Mutating a nanobody against a Listeria ESAT-6-like protein

The target is an ESAT-6-like protein from Listeria, with this sequence: MSGQIRMSPQELRERSRTYGRKGEDIEGILRELESLQEQLRSEWEGEAFRKFDDQFQQLKPKVKEFANLMDQIEKQLAQTANAVEENDANLARNFGLN

The starting nanobody, numbered sequentially along its chain, is: DVQLVESGGGLVQAGGSLRLSCAASGFTFDDYYMYWGRQAPGKGREWVSGIGRYGTITAYASSVKGRFTISRDNAKNTLYLQMNNLKPEDTALYYCVKAASTEKYPVDYAGDLDYWGQGTQVTVSS

The predicted pose of the binder on its target:
């Protein structure tokens, strides 16, 4: 009744993986940009680059935090799927179905 | 029961190539970061490469970067290591390694690793 769940726990768990995948994609993009930043640092000197690099270093933890949020959402949705599955199994045992 | 079964090792001449495979079972493969490690005779275990759950983050030891490529096929529960331009110093027993938990681990930091396979021998002749 309240908060109806219209998909199976397996479907919910599978759809939750999109958040995990996107979190990993974001971290992968950040690693590629870090590699480019390191290359620029070895080839470019001066005040302009140092200010650019400072901005990049300040942004990094925010991007990582966003990627971690995607992982946490995946875990929370997967835990919801597990809880629904366990509740159904408990009800089946109470009726002697298992 | 967690199982990691490595294959694809063998004897190869310097400059040659090999592709290692690791068949995984007994756990949800795509929930875990995976790694390759190796152990040369008389040496400790060395981290070689790591890969994220979906294969979009990879990392390599400096000694193999540019020559080795890690990959995974989550539909087949299989981890791979393509090894090109092999050198005698690559001679080692190669292990497939599973992260200890589903917690996020750095792909380039082999921290608390749970399970190591039996290994597959790679021997590179000069």
């Amino acid at each position: 009744m309240s908060g109806q769940i219209r998909m199976s726990p397996q479907e919910l768990r599978e759809r939750s993986r999109t958040y995990g995948r996107k979190g990993e994609d974001i971290e992968g993009i950040l690693r590629e940009l870090e590699s480019l930043q390191e290359q620029l640092r070895s080839e470019w000197e001066g005040e302009a680059f140092r200010k650019f690099d400072d901005q990049f270093q300040q942004l990094k933890p925010k991007v990582k935090e966003f990627a971690n949020l995607m992982d946490q959402i995946e875990k929370q949705l997967a835990q919801t799927a597990n809880a629904v599955e366990e509740n159904d199994a408990n009800l089946a045992r109470n009726f002697g179905l298992n | 029961d967690v199982q990691l079964v490595e294959s694809g090792g063998g004897l190869v001449q310097a400059g040659g190539s090999l592709r290692l495979s690791c068949a995984a079972s007994g756990f949800t493969f795509d929930d875990y970061y995976m790694y390759w490690g190796r152990q040369a005779p008389g040496k400790g275990r060395e981290w070689v490469s790591g890969i994220g759950r979906y294969g979009t983050i990879t990392a390599y030891a400096s000694s193999v970067k540019g020559r080795f490529t890690i990959s995974r096929d989550n539909a087949k529960n299989t981890l791979y290591l393509q090894m090109n331009n092999l050198k005698p110093e690559d001679t080692a027993l190669y292990y497939c390694v599973k992260a200890a938990s589903t917690e996020k681990y750095p792909v380039d930091y082999a921290g608390d690793l749970d399970y190591w396979g039996q290994g597959t021998q790679v021997t590179v002749s000069s």

All structures and outcomes here come from computation, and none is an experimental measurement.

The first step, Y33F in the binder's CDR1, leaves the prediction about level. Tyr33 only grazes target Glu24, and phenylalanine makes no lasting contact, so the hydroxyl seems to contribute little in this pose. The starting design remains the baseline.

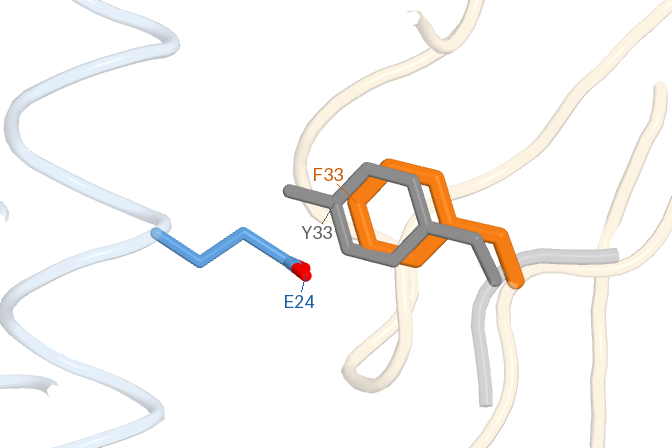
Y33F is shown near Glu24, with the old side chain gray, the new one orange and target residues blue. Each close-up shows one of several predicted models, with close polar atoms joined by dashes; the discussion ignores those that don't recur across predictions.

Y54N, in CDR2, comes out behind in the prediction. Tyr54 lies against target Gly20, Arg21 and Glu24, hydrogen bonding to Glu24 through its backbone and also to Glu74. With asparagine the complex cannot be modelled reliably, perhaps because a small amide cannot cover the helical surface that the ring does.

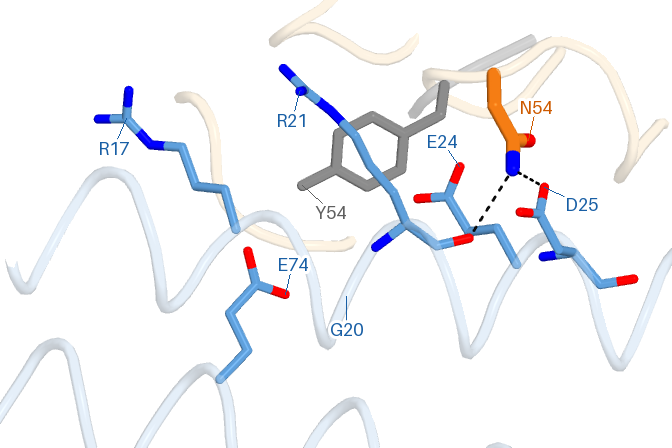
Y54N is shown with target Arg17, Gly20, Arg21, Glu24, Asp25 and Glu74.

Pairing G55R with A59E, both in CDR2, is disfavored by the calculation. In the baseline, the Gly55 backbone hydrogen bonds to target Glu24, and Ala59 just reaches target Arg31. The new charges look complementary on paper, yet no dependable pose emerges. Replacing glycine may strain the loop, but the two mutations cannot be separated.

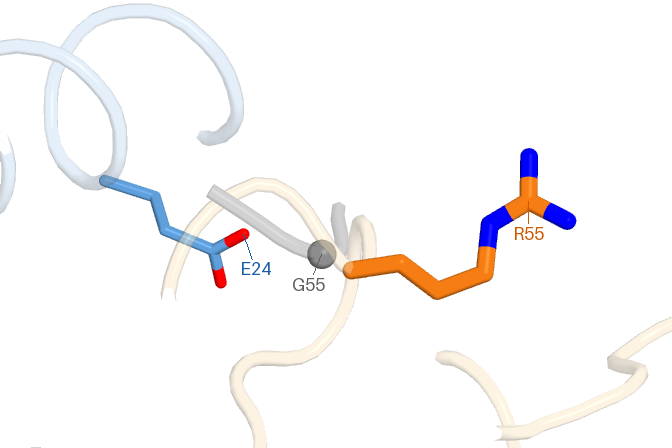
G55R is shown beside target Glu24.

With T56R, also in CDR2, the nanobody is predicted to bind more tightly. Thr56 hydrogen bonds to target Glu24 and rests against Asp25. Arginine keeps the backbone bond to Glu24, lies along Arg21, Glu24 and Asp25, and forms a salt bridge with Asp25. That reach and charge pairing apparently outweigh the nearby positive charges of target Arg21 and Lys22. Elsewhere, binder Asp31 loses its salt bridge to target Arg17, binder Arg53 no longer sits near that like charge, and binder Asp108 settles against target Arg31. T56R enters the baseline.

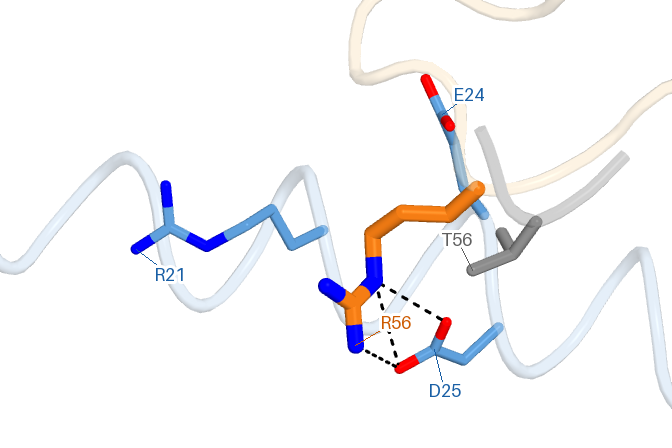
T56R is shown with target Arg21, Glu24 and Asp25.

Y54F makes no real difference to the score. Phenylalanine still covers target Gly20, Arg21 and Glu24 and keeps the backbone bond, but gives up tyrosine's contacts with Arg17 and Glu74, including the hydrogen bond. Binder Asp30 gains a salt bridge to target Arg17, while binder Ile57 and Val107 lose some packing. The ring seems to matter more than its hydroxyl. The baseline keeps Tyr54.

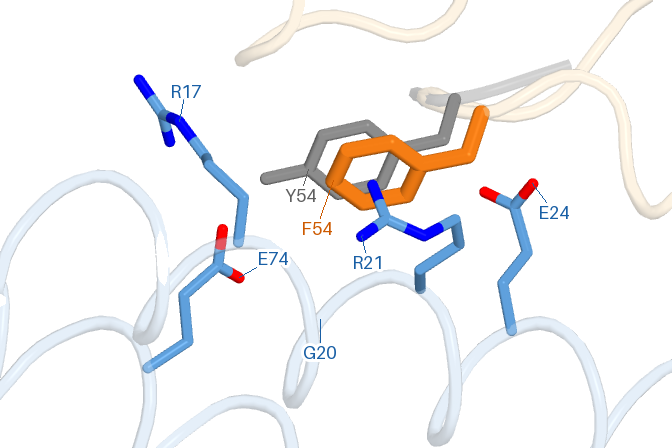
Y54F is shown with target Arg17, Gly20, Arg21, Glu24 and Glu74.

The next step combines A59R in CDR2 with D108N in CDR3 and is inferior by the score. Where alanine hardly met target Arg31, Arg59 brings a like charge close to it. Asn108 loses the aspartate's salt bridge and packing with that same arginine, and binder Val107 lets go too. Both mutations plausibly make the surface less welcoming to a positive side chain.

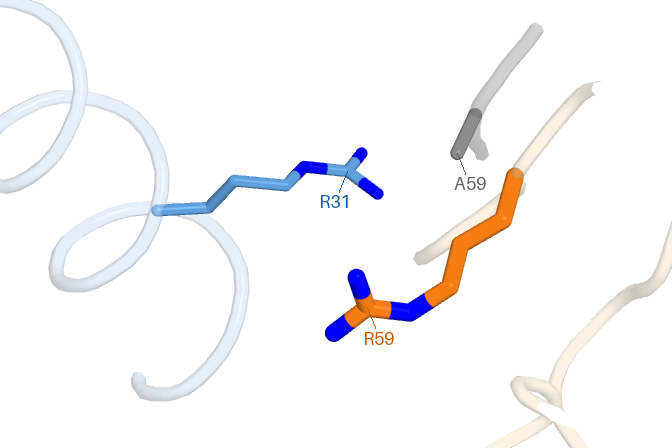
A59R is shown beside target Arg31.

Y54R with R56K falls far behind in the prediction, and no trustworthy pose is found. The pair removes the ring spanning target Arg17, Gly20, Arg21, Glu24 and Glu74, and shortens the side chain that bridges to Asp25. An arginine at binder position 54 might be repelled by the two target arginines, though lysine's share of the loss is unknown.

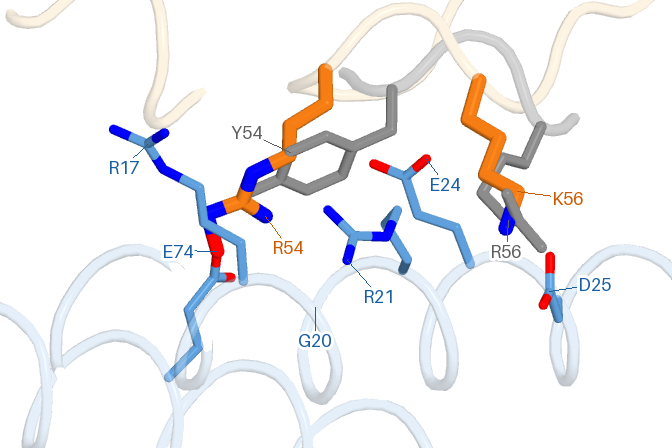
Y54R and R56K are shown with target Arg17, Gly20, Arg21, Glu24, Asp25 and Glu74.

G52R together with Y54R, both in CDR2, is strongly disfavored by the calculation and again yields no reliable complex. Gly52 has only a glancing contact with target Glu24, and arginine may be hard to accommodate there. Losing the Tyr54 ring could also be enough by itself.

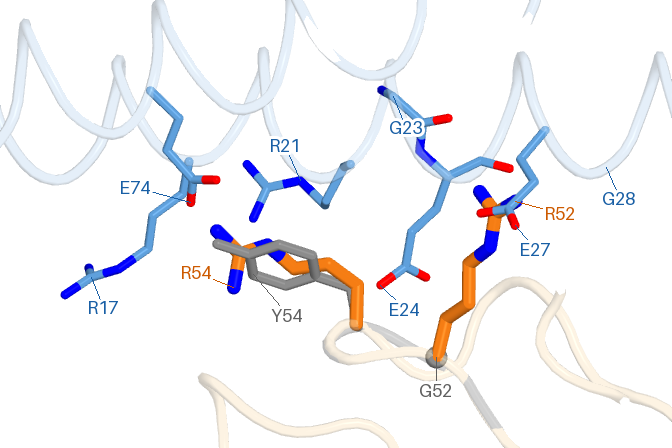
G52R and Y54R are laid onto the earlier design's pose, near target Arg17, Arg21, Glu24, Glu27 and Glu74.

Y54L is predicted to bind much more weakly, with no convincing pose in which to read its contacts. Leucine is hydrophobic, but branched where tyrosine is flat. The surface around target Gly20, which has no side chain to get in the way, therefore seems to suit an aromatic face specifically.

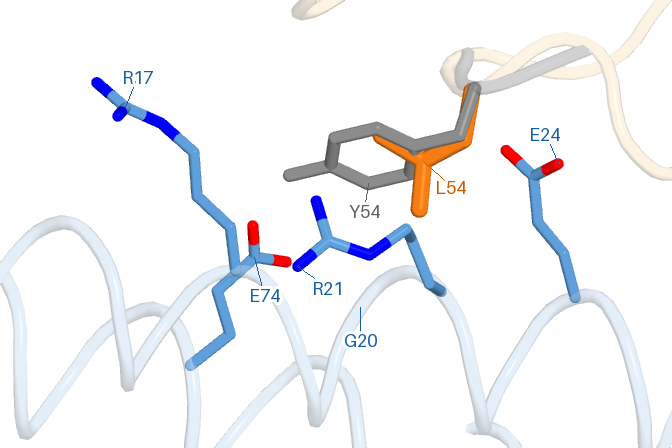
Y54L is laid onto the earlier design's pose, with target Arg17, Gly20, Arg21, Glu24 and Glu74.

Y33N in CDR1 plus D108S in CDR3 comes out behind in the prediction. In the current baseline Tyr33 hydrogen bonds to target Glu27, whereas the shorter asparagine holds no contact. Ser108 only brushes target Arg31, so the salt bridge goes, along with binder Val107's packing there. Either mutation could account for the drop.

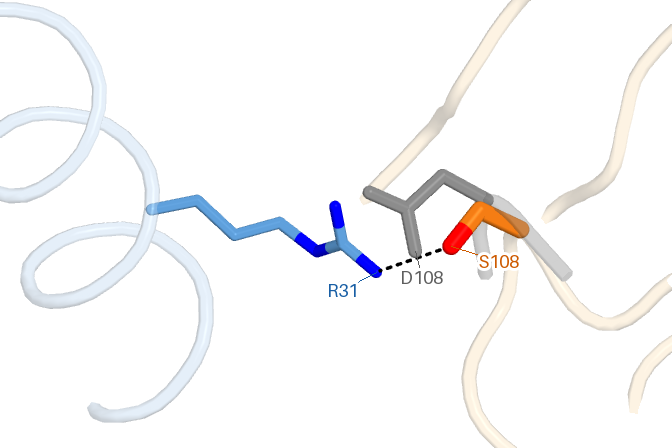
D108S is shown beside target Arg31.

G52P is superior by the score. Proline turns glycine's marginal touch on target Glu24 into real packing, and its ring may also stiffen CDR2 in a useful shape. Binder Arg56 is no longer close to the like charge of target Arg21, although binder Ile57 loses contact with Glu24 and Arg31. Pro52 joins Arg56 in the baseline.

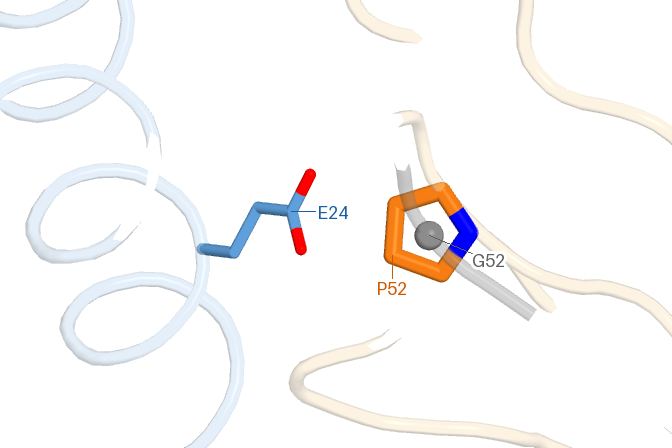
G52P is shown beside target Glu24.

K104P, in CDR3, scores about even with the baseline. Lys104 forms salt bridges with target Glu27 and Asp71 and touches Asn68; proline merely rests against Asp71. Binder Val107 and Asp108 also lose their packing and salt bridge, respectively, with target Arg31. Binder Tyr105, however, gains hydrogen bonds to the backbone of target Gly23 and Glu24, which may compensate. Lys104 stays.

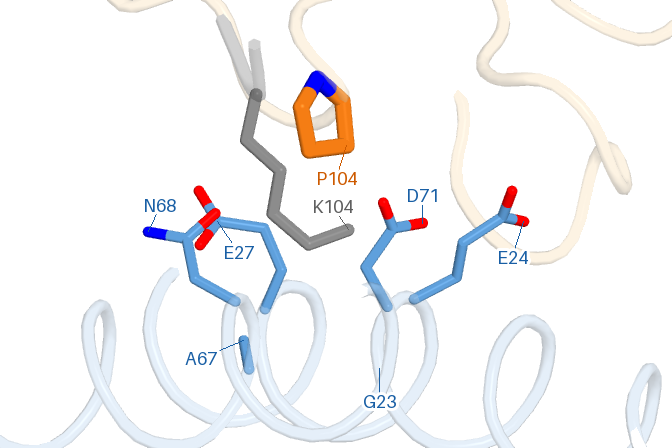
K104P is shown with target Gly23, Glu24, Glu27, Ala67, Asn68 and Asp71.

P52D is far inferior by the score, and the complex no longer settles into a credible pose. The proline it replaces sits against target Glu24, so aspartate would probably put one carboxylate beside another while also freeing the loop.

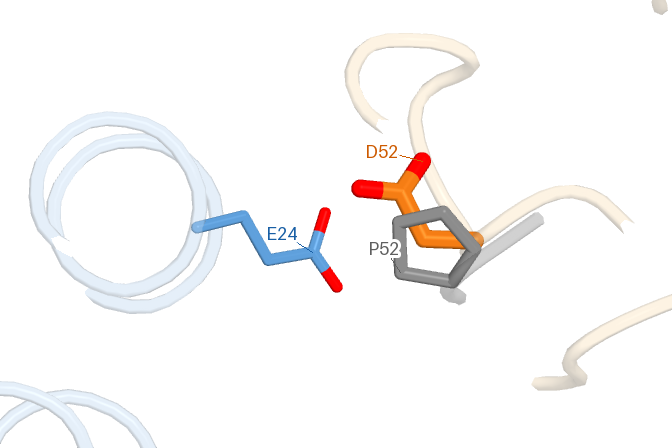
P52D is shown beside target Glu24.

The combination of Y54K and K104Y is predicted to bind far more weakly. It takes away both the ring over target Gly20 and the lysine bridging target Glu27 and Asp71. No reliable pose remains to apportion the blame, but the result fits the other nonaromatic replacements of Tyr54.

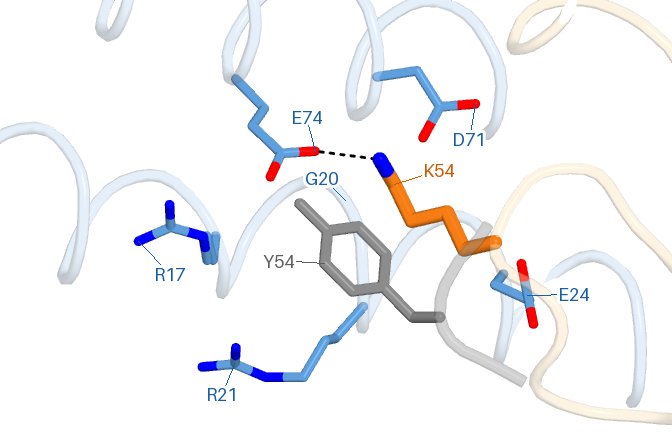
Y54K is shown with target Arg17, Gly20, Arg21, Glu24, Asp71 and Glu74.

Y33K with Y54N is heavily disfavored by the calculation, leaving the binding mode uncertain. In the baseline these two tyrosines hydrogen bond to target Glu27 and Glu74, respectively. Lysine could in principle pair with Glu27, but it does not rescue Y54N, which already scored poorly alone.

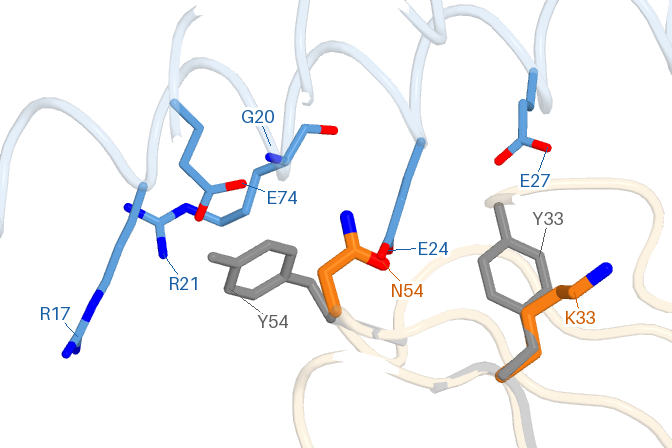
Y33K and Y54N are laid onto the earlier design's pose, with target Arg17, Gly20, Arg21, Glu24, Glu27 and Glu74.

Y105Q and V107I, made together in CDR3, come out ahead in the prediction. Tyr105 only skims target Glu27, and glutamine has no persistent contact. Ile107 leans on target Arg31 just as valine does. Its extra carbon might fit the arginine's aliphatic stretch better, but the contacts do not explain the gain or assign it to either mutation. Both pass into the baseline.

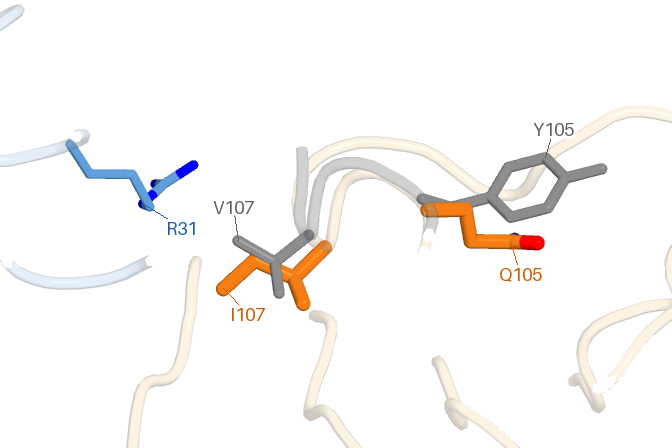
Y105Q and V107I are shown with target Arg31.

P52K with I57S, in CDR2, is inferior by the score. Lys52 keeps contact with target Glu24 and adds a salt bridge to Glu27. Ser57 touches Glu24 and hydrogen bonds to Glu27, but gives up isoleucine's packing against Glu27 and Gly28. Meanwhile binder Tyr33 loses its bond to Glu27, and binder Lys104 its packing with Glu27 and Ala67. Despite further hydrogen bonds elsewhere, the new polar contacts seem not to repay those they displace.

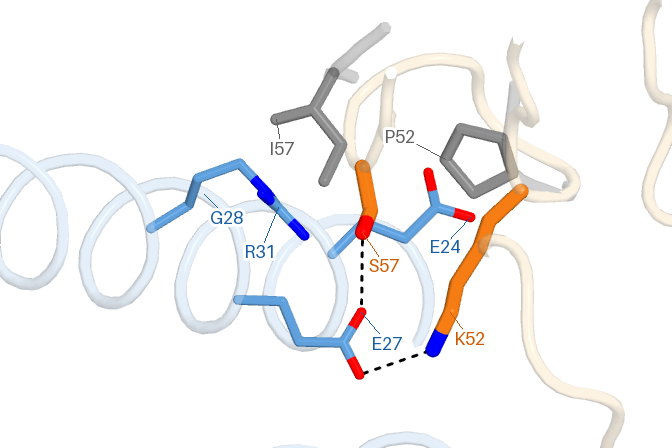
P52K and I57S are shown with target Glu24, Glu27, Gly28 and Arg31.

K104Y on its own is predicted to bind more weakly. Tyrosine still lies against target Glu27, Ala67 and Asn68 and hydrogen bonds to Glu27, but lysine's salt bridges to Glu27 and Asp71 are gone, as is binder Tyr33's bond to Glu27. Proline lost the same bridges at no net cost, so the difference may be that this variant gains no compensating contacts elsewhere.

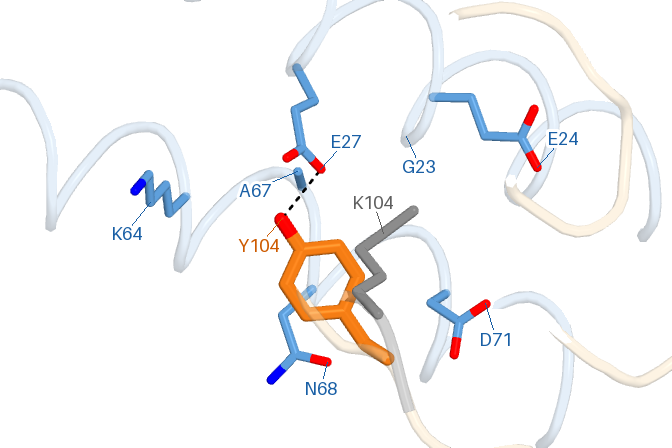
K104Y is shown with target Glu27, Ala67, Asn68 and Asp71 among the surrounding residues.

R53S with R56N, in CDR2, lands far behind in the prediction and gives no dependable pose. In the baseline, Arg53 forms salt bridges with target Asp71 and Glu74, and Arg56 with Asp25. Short neutral side chains can supply neither the charge nor the reach, which likely explains the loss, though each one's share is unresolved.

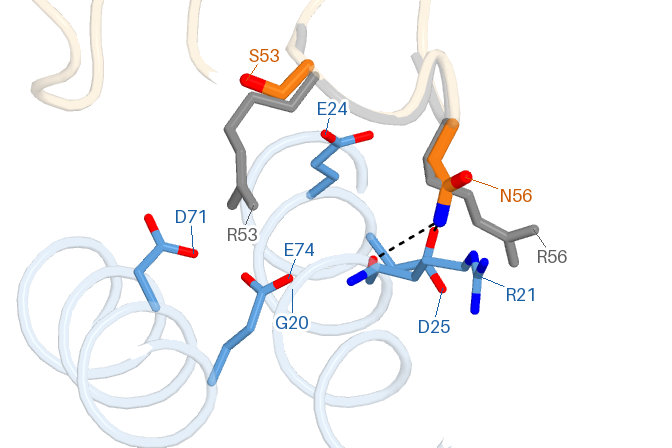
R53S and R56N are shown with target Arg21, Glu24, Asp25, Asp71 and Glu74.

The best design overall carries G52P, T56R, Y105Q and V107I. It is far superior to the start by the score, and its interface is predicted with moderate confidence. Its sequence is: DVQLVESGGGLVQAGGSLRLSCAASGFTFDDYYMYWGRQAPGKGREWVSGIPRYGRITAYASSVKGRFTISRDNAKNTLYLQMNNLKPEDTALYYCVKAASTEKQPIDYAGDLDYWGQGTQVTVSS

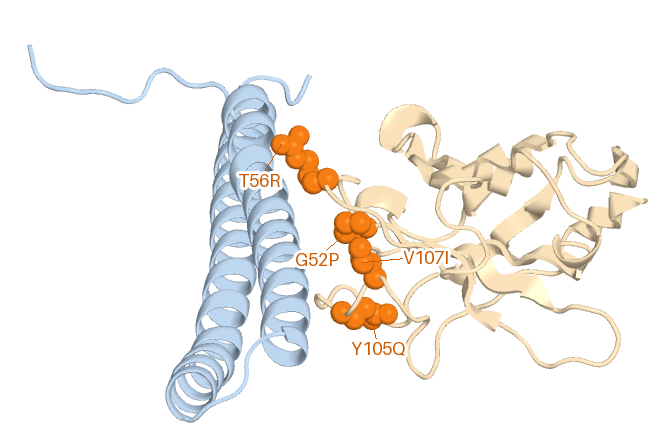
The final complex is shown with the target pale blue, the binder pale orange and the side chains that differ from the start as orange spheres.

The predictions favor a binder whose CDR2 wraps around target Glu24, with backbone hydrogen bonds from positions 53 to 56, a proline at 52 and glycine retained at 55. Binder position 54 calls for an aromatic ring, tyrosine or phenylalanine, over target Gly20 and Arg21. Arginines at binder positions 53 and 56 meet the acidic side chains of target Asp71, Glu74 and Asp25. Binder Tyr33, Ile57 and Lys104 gather around target Glu27, although proline scores about as well at 104. Target Arg31 is best served by a branched hydrophobic residue at binder position 107 and an aspartate at 108.

The calculations argue against a nonaromatic residue at binder position 54, an aspartate at 52 and a tyrosine at 104. On the evidence of paired mutations only, they also discourage removing the CDR2 arginines, neutralizing Asp108, bringing positive charge toward target Arg31, and exchanging the packing of Pro52 and Ile57 for polar contacts.